# Antibody recognition of a Listeria DsrE family protein

The target is a DsrE family protein from Listeria: MNILLHINDAERFPMLRSNIKNLTKAEFDGTITVVANGGAVKKYYEEDERKFLEAFAERVEFIACCNSLAANHLYAEDLPPMIEIVPNGILEVVERQAEGYGYIKV

The starting antibody Fv, numbered sequentially along each chain: VH: QVQLVESGGGVVQPGRSLRLSCAASGFTTRYYRMHWVRQAPGKGLEWVAVIRFNGGGKYYTDSVKGRFTISRDNSKNTLYLQMNTLRAEDTAVYYCARAPRGLGLFFTGPMDVWGKGTTVTVSS VL: DIQMTQSPSSLSASVGDRVTITCRASQSVDFFLNWYQQKPGKAPKLLIYAASRLQSGVPSRFSGSGSGTDFTLTISSLQPEDFATYYCQQVYSRKWTFGGGTKVEIK

Folding the sequences together gives this model.
Amino acid sequence: MNILLHINDAERFPMLRSNIKNLTKAEFDGTITVVANGGAVKKYYEEDERKFLEAFAERVEFIACCNSLAANHLYAEDLPPMIEIVPNGILEVVERQAEGYGYIKV
Amino acid sequence: QVQLVESGGGVVQPGRSLRLSCAASGFTTRYYRMHWVRQAPGKGLEWVAVIRFNGGGKYYTDSVKGRFTISRDNSKNTLYLQMNTLRAEDTAVYYCARAPRGLGLFFTGPMDVWGKGTTVTVSS
Amino acid sequence: DIQMTQSPSSLSASVGDRVTITCRASQSVDFFLNWYQQKPGKAPKLLIYAASRLQSGVPSRFSGSGSGTDFTLTISSLQPEDFATYYCQQVYSRKWTFGGGTKVEIK
């Protein structure tokens, strides 16, 4: 089973962290993919999120929307190395759902 | 010096398997998209497979889905393509290529470094 | 899937000519389009990324333009080393599709 966590709002990042921790505690053996759109992409650049991202870098696929990064004037060089980028986050969500990912709006 | 070197090509009968390797030097493959691209004799470039960061994003062209598997061993800095149930139409030169995320605001994923290729021939 | 159509499939030109190659996507790929050069027996080489950005070390006679569905690669004054096959590639959506190629030959 594959799970897609879709987050648009930076304010919801604590809930995202909780969801990921709870799935791991439950020993969920499927894939966990995060797609960040809108202002949520800014959280990838925050120092106090870095330890969480590093701790889950091998378990979770963290994705940023390129259009959202551009809209927030964020640079690829400053993005933590474990964060993947896609051209359009909404398109990525649609394609993952078509592949049978379970969609969860954070 | 940034370099990619493919190996593992050869002549095989239809239905058999081959495993291609792509050894990287001068950079670590961990945080690059790594691709396989093939070119049949006298034909154009065909994208085959990609592996994204952290192994989570693996994608294949339709004609190889279920038969080919892309993988990466970060400890050996090496990309692999396991090719099962080979068919005559899989005959090609196989290239590995790396793609960075981008620079500044340009996230196009261009294949900026290519290997020299390894030849796979599937014939009776 | 996004189909990439290159025109022409081949062309003949003389040294010094201005060469224009087009690439059309079946749906918008924004600026997520790259151009590659391939000489016989060699691996492809990146020329242009993000539709119009010149890769480091590529001569300034190469340029790219376009966005959305219609893209152009231009060689302002063809040189002997430019006789090769040129490919566009979309990287907007999955499958990262290449165009069919344009072979540039000596007239």

Structures and outcomes alike come from a model that predicts and scores the interface, not from measurement.

1. Changing Y to N at heavy position 31 leaves computed binding about level. The tyrosine rests against target P81 and M82, whereas the asparagine finds no lasting partner. The antibody shifts: heavy F53 trades target I83 for E61, and heavy R33 loses a backbone hydrogen bond while heavy R101 gains one. These exchanges may cancel, and the starting design remains the current lead.

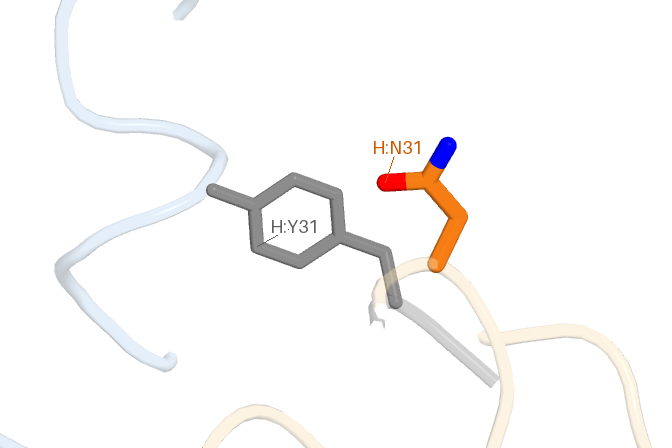
Y to N at heavy position 31, with the old side chain gray and the new one orange; target residues, blue in close-ups, are too distant to appear here. Each close-up shows one of several predicted models, with close polar atoms joined by dashes; only those that persist from model to model count as bonds in the text.

2. Y to G at heavy position 31, with F to K at light position 32, is far inferior by the score. The edits remove rings that lie against target P81 and M82, and C66 and P87, respectively. Lost nonpolar contact is a plausible cause, but the variant cannot be placed reliably and neither edit is isolated.

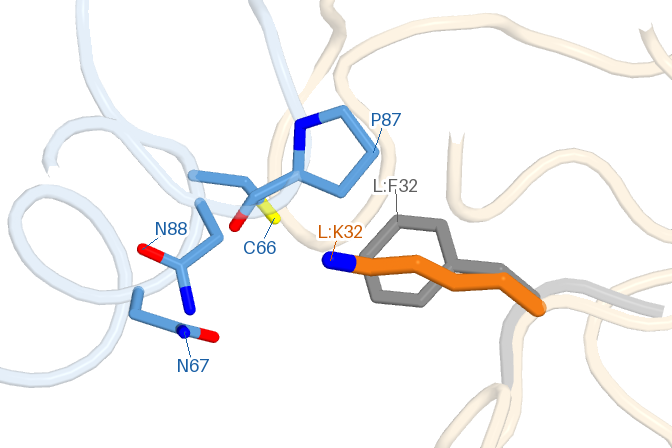
F to K at light position 32, overlaid on the earlier pose beside target C66, N67, P87 and N88.

3. With Y to H at heavy position 31, the modelled interaction is essentially unchanged. Histidine leaves target P81 and M82 to touch and hydrogen-bond with E58, and the antibody shifts much as in step 1. A polar contact seems to substitute for a nonpolar one, and the edit is not kept.

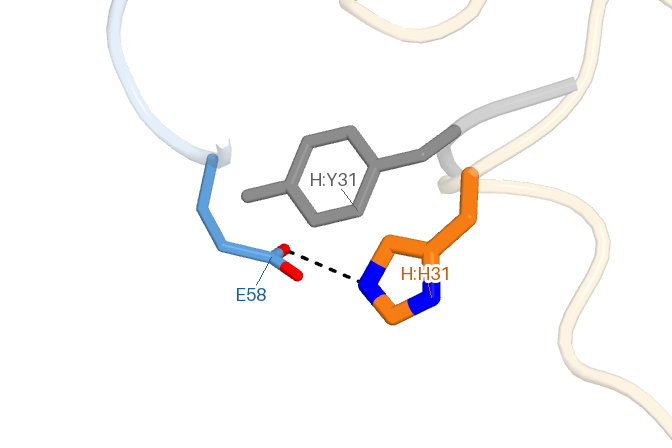
Y to H at heavy position 31, shown in the new pose with target E58.

4. R to H at heavy position 33 and R to L at light position 94 send computed binding sharply down. In the current lead, heavy R33 forms a salt bridge with target E84 and a hydrogen bond to the I85 backbone, while light R94 pairs with target E92, E95 and E99. No dependable pose emerges, perhaps because two positive charges leave an acidic surface at once.

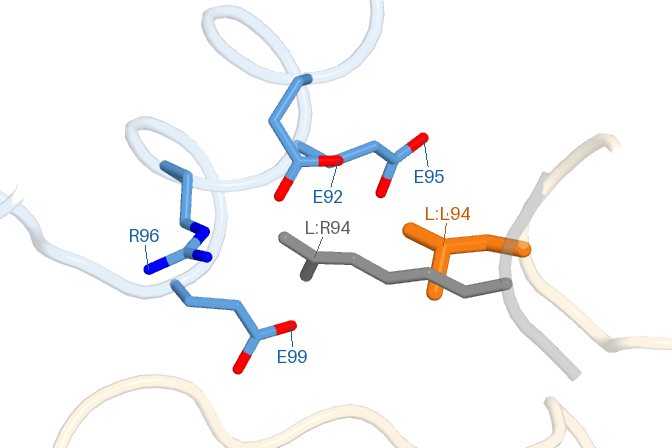
R to L at light position 94, with target E92, E95, R96 and E99.

5. F to S at light position 32, with R to P at light position 94, is computed to be highly unfavorable. Serine lacks the ring that covers target C66 and P87, and proline cannot form arginine's salt bridges and may distort the loop. With the variant's placement uncertain, either edit could be responsible.

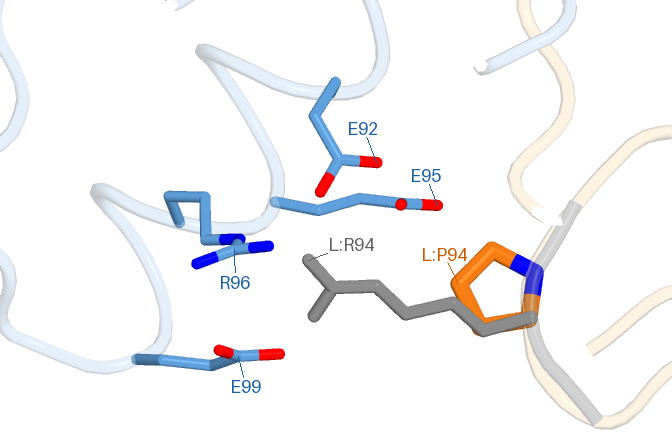
R to P at light position 94, overlaid on the earlier pose near target E92, E95, R96 and E99.

6. After R to E at heavy position 52 and L to K at heavy position 103, the modelled interaction gets much weaker. Heavy R52 bridges target E84 and E92, despite lying near R96, whereas heavy L103 only grazes target E77. Repulsion between the new glutamate and the target's acids seems likely, though there is no trustworthy pose to confirm it.

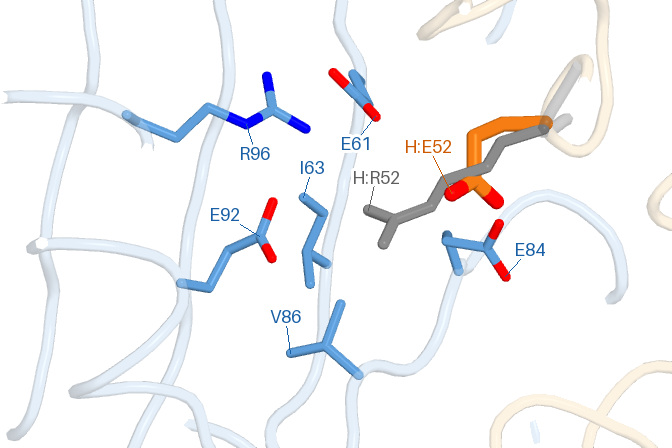
R to E at heavy position 52, overlaid on the earlier pose among target E61, I63, E84, V86, E92 and R96.

7. R to E at heavy position 101, made alone, is far inferior by the score. This CDR-H3 arginine hydrogen-bonds to the backbone of target A76, L79, P80 and I83 and lies against L79 and I85. Backbone carbonyls need a donor, which glutamate cannot supply, and this probably explains why no convincing complex is predicted.

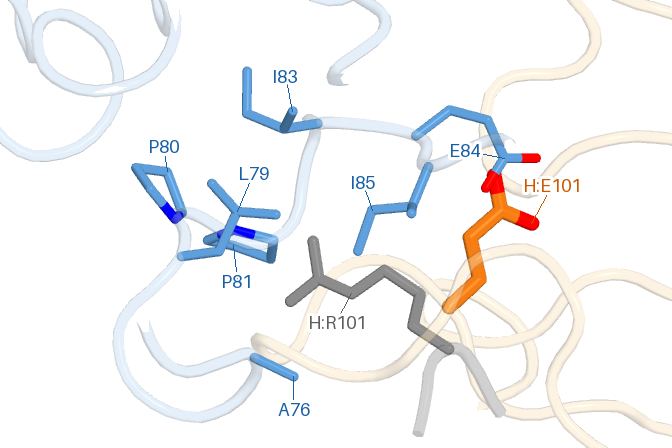
R to E at heavy position 101, overlaid on the earlier pose with target A76, L79, P80, I83 and I85.

8. With R to W at heavy position 101 and R to I at light position 94, computed binding goes down. The pose is again unresolved. A rigid indole is unlikely to reproduce arginine's fan of backbone hydrogen bonds, and isoleucine offers the target's glutamates no charge. The starting design is still the current lead.

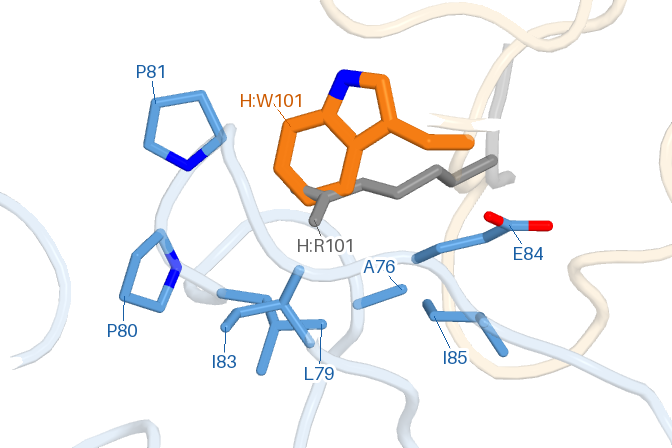
R to W at heavy position 101, with target A76, L79, P80, I83 and I85.

9. Y to V at heavy position 31 is computed to be neutral. Valine touches target E58 instead of P81 and M82, with a shift like those in steps 1 and 3. The position evidently tolerates quite different side chains, and tyrosine stays.

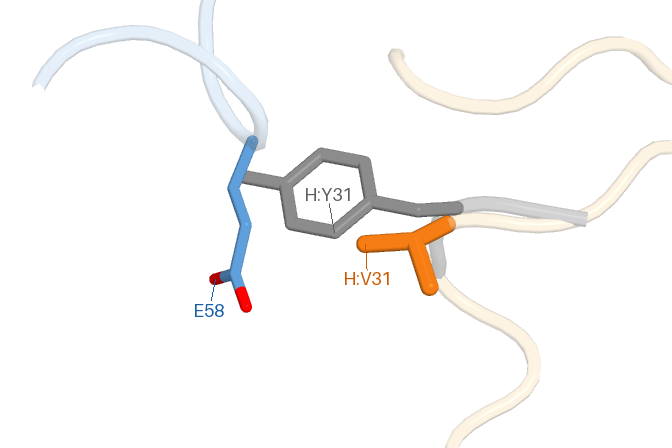
Y to V at heavy position 31, shown in the new pose with target E58.

10. G to T at heavy position 57 makes the modelled interaction much stronger. Glycine scarcely reaches target E61, but threonine hydrogen-bonds to both E61 and R96, and nearby heavy Y59 gains a hydrogen bond to target E99. A hydroxyl can both donate and accept, which likely suits this patch of mixed charge. The variant becomes the current lead.

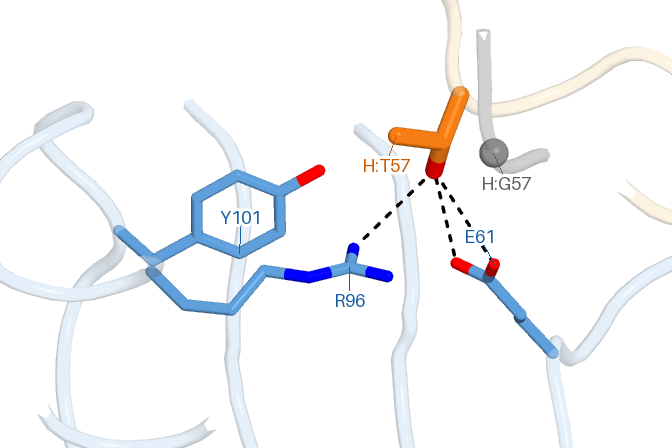
G to T at heavy position 57, with target E61, R96 and Y101.

11. G to N at heavy position 56, with F to E at heavy position 106, is superior by the score. Asparagine settles against target T31, which glycine only brushes, while heavy position 106 has no stable contact before or after. Heavy R30 and N54 gain hydrogen bonds to the backbone of target A57 and E58, respectively, although heavy L105 slips from target Y75. A closer fit around CDR-H2 may be responsible, but the edits are not separated. Both are carried forward.

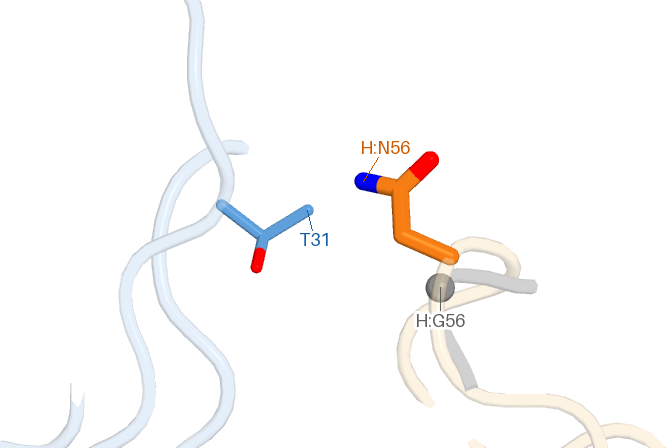
G to N at heavy position 56, with target T31.

12. With L to N at heavy position 105 and G to L at heavy position 109, computed binding goes up. Where the old leucine skims target Y75 and E77, asparagine sits against both and makes a backbone-to-backbone hydrogen bond with A76. Heavy L109 covers target I85 and P87, nonpolar surface that glycine leaves unused, and heavy F107 now reaches target L79. Either edit could contribute, and both enter the current lead.

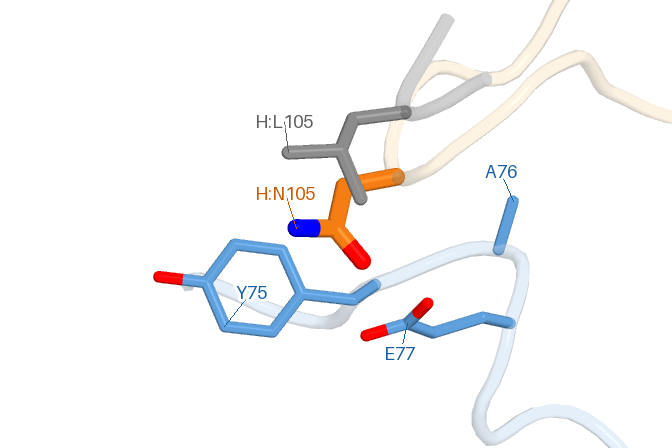
L to N at heavy position 105, with target Y75, A76 and E77.

13. F to V at heavy position 107, with V to F at light position 91, is computed to be strongly unfavorable. Heavy F107 spans target C66, L69, Y75, A76, L79 and I85, while valine reaches only C66, I85 and P87. Heavy N105 and L109 also lose contacts, and light F91 finds no steady partner where valine grazes target P87. An underfilled hydrophobic patch is the likely cause, though the light edit may share the blame. Both are dropped.

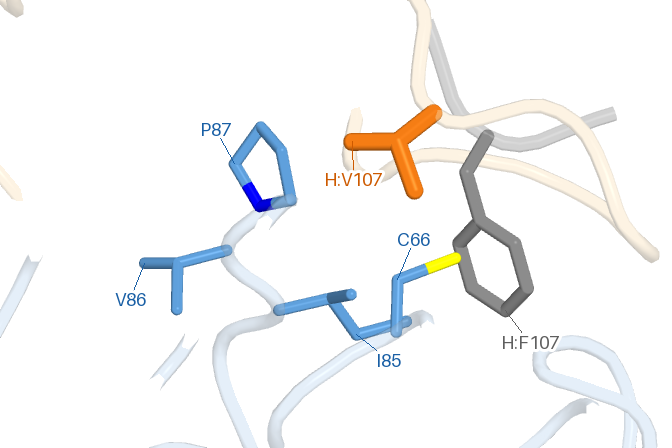
F to V at heavy position 107, shown in the new pose with target C66, I85, V86 and P87.

14. T to V at heavy position 108 and R to S at light position 94 strengthen the modelled interaction. Either residue at heavy position 108 merely brushes target I85. Light S94 replaces the salt bridges to target E92, E95 and E99 with a hydrogen bond to E95, and heavy F107 exchanges target C66 for L74. Relief of repulsion from target R96 may help, but the contacts do not fully explain the gain. Both edits are kept, which suggests that losing light R94 does not by itself account for steps 4, 5 and 8.

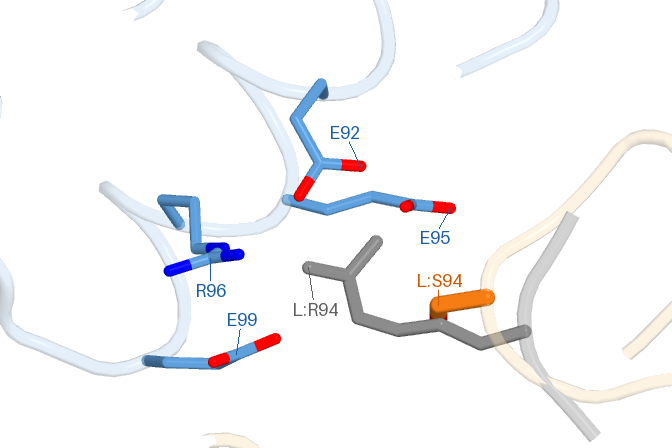
R to S at light position 94, with target E92, E95, R96 and E99.

15. Y to F at heavy position 31, with N to Q at heavy position 56, is about equal by the score. Phenylalanine keeps the contacts with target P81 and M82, so the hydroxyl appears dispensable. Glutamine reaches target T31, which heavy N56 by now no longer holds steadily, without evident benefit. The current lead stands.

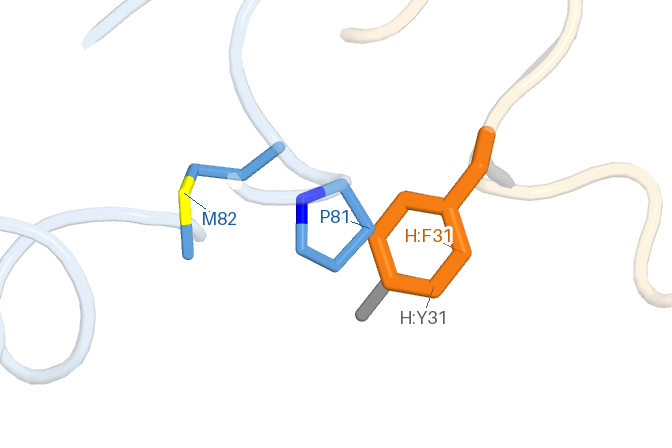
Y to F at heavy position 31, with target P81 and M82.

The best design comes from step 14 and is far superior to the start by the score, with a confidently predicted interface. It carries heavy N56, T57, N105, E106, V108 and L109, and light S94: VH: QVQLVESGGGVVQPGRSLRLSCAASGFTTRYYRMHWVRQAPGKGLEWVAVIRFNGNTKYYTDSVKGRFTISRDNSKNTLYLQMNTLRAEDTAVYYCARAPRGLGNEFVLPMDVWGKGTTVTVSS VL: DIQMTQSPSSLSASVGDRVTITCRASQSVDFFLNWYQQKPGKAPKLLIYAASRLQSGVPSRFSGSGSGTDFTLTISSLQPEDFATYYCQQVYSSKWTFGGGTKVEIK

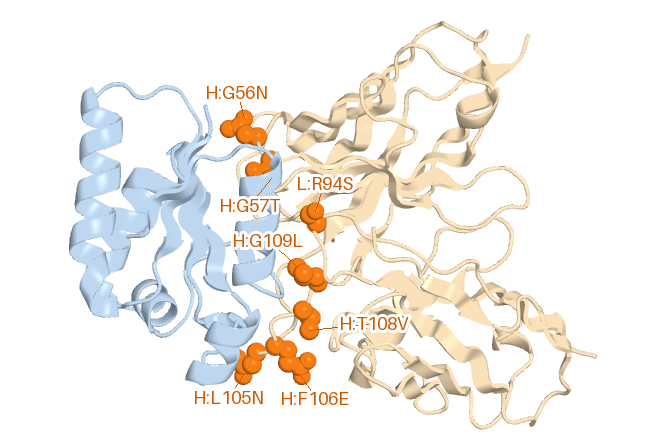
The final complex, with the target pale blue, the antibody pale orange and the side chains that differ from the start as orange spheres.

The predictions favor a binder that combines hydrogen-bond donors with hydrophobic bulk. In CDR-H3, this means arginine at heavy position 101 for the target backbone around L79 to I83, and a large aromatic at heavy position 107 for the patch around target L69, L79 and I85. Heavy N105 and L109, favored as a pair, extend that coverage, while light F32 and Y92 lay rings against target P87. On the charged surface, the favored arrangement has heavy R33 and R52 facing target E84, and a small hydroxyl side chain at heavy position 57 facing target E61.

Heavy position 31 is permissive, and light position 94 need not be charged. The predictions argue most directly against an acid at heavy position 101. From paired edits only, they also discourage an acid at heavy position 52, a small residue at heavy position 107, and the loss of heavy R33 or light F32.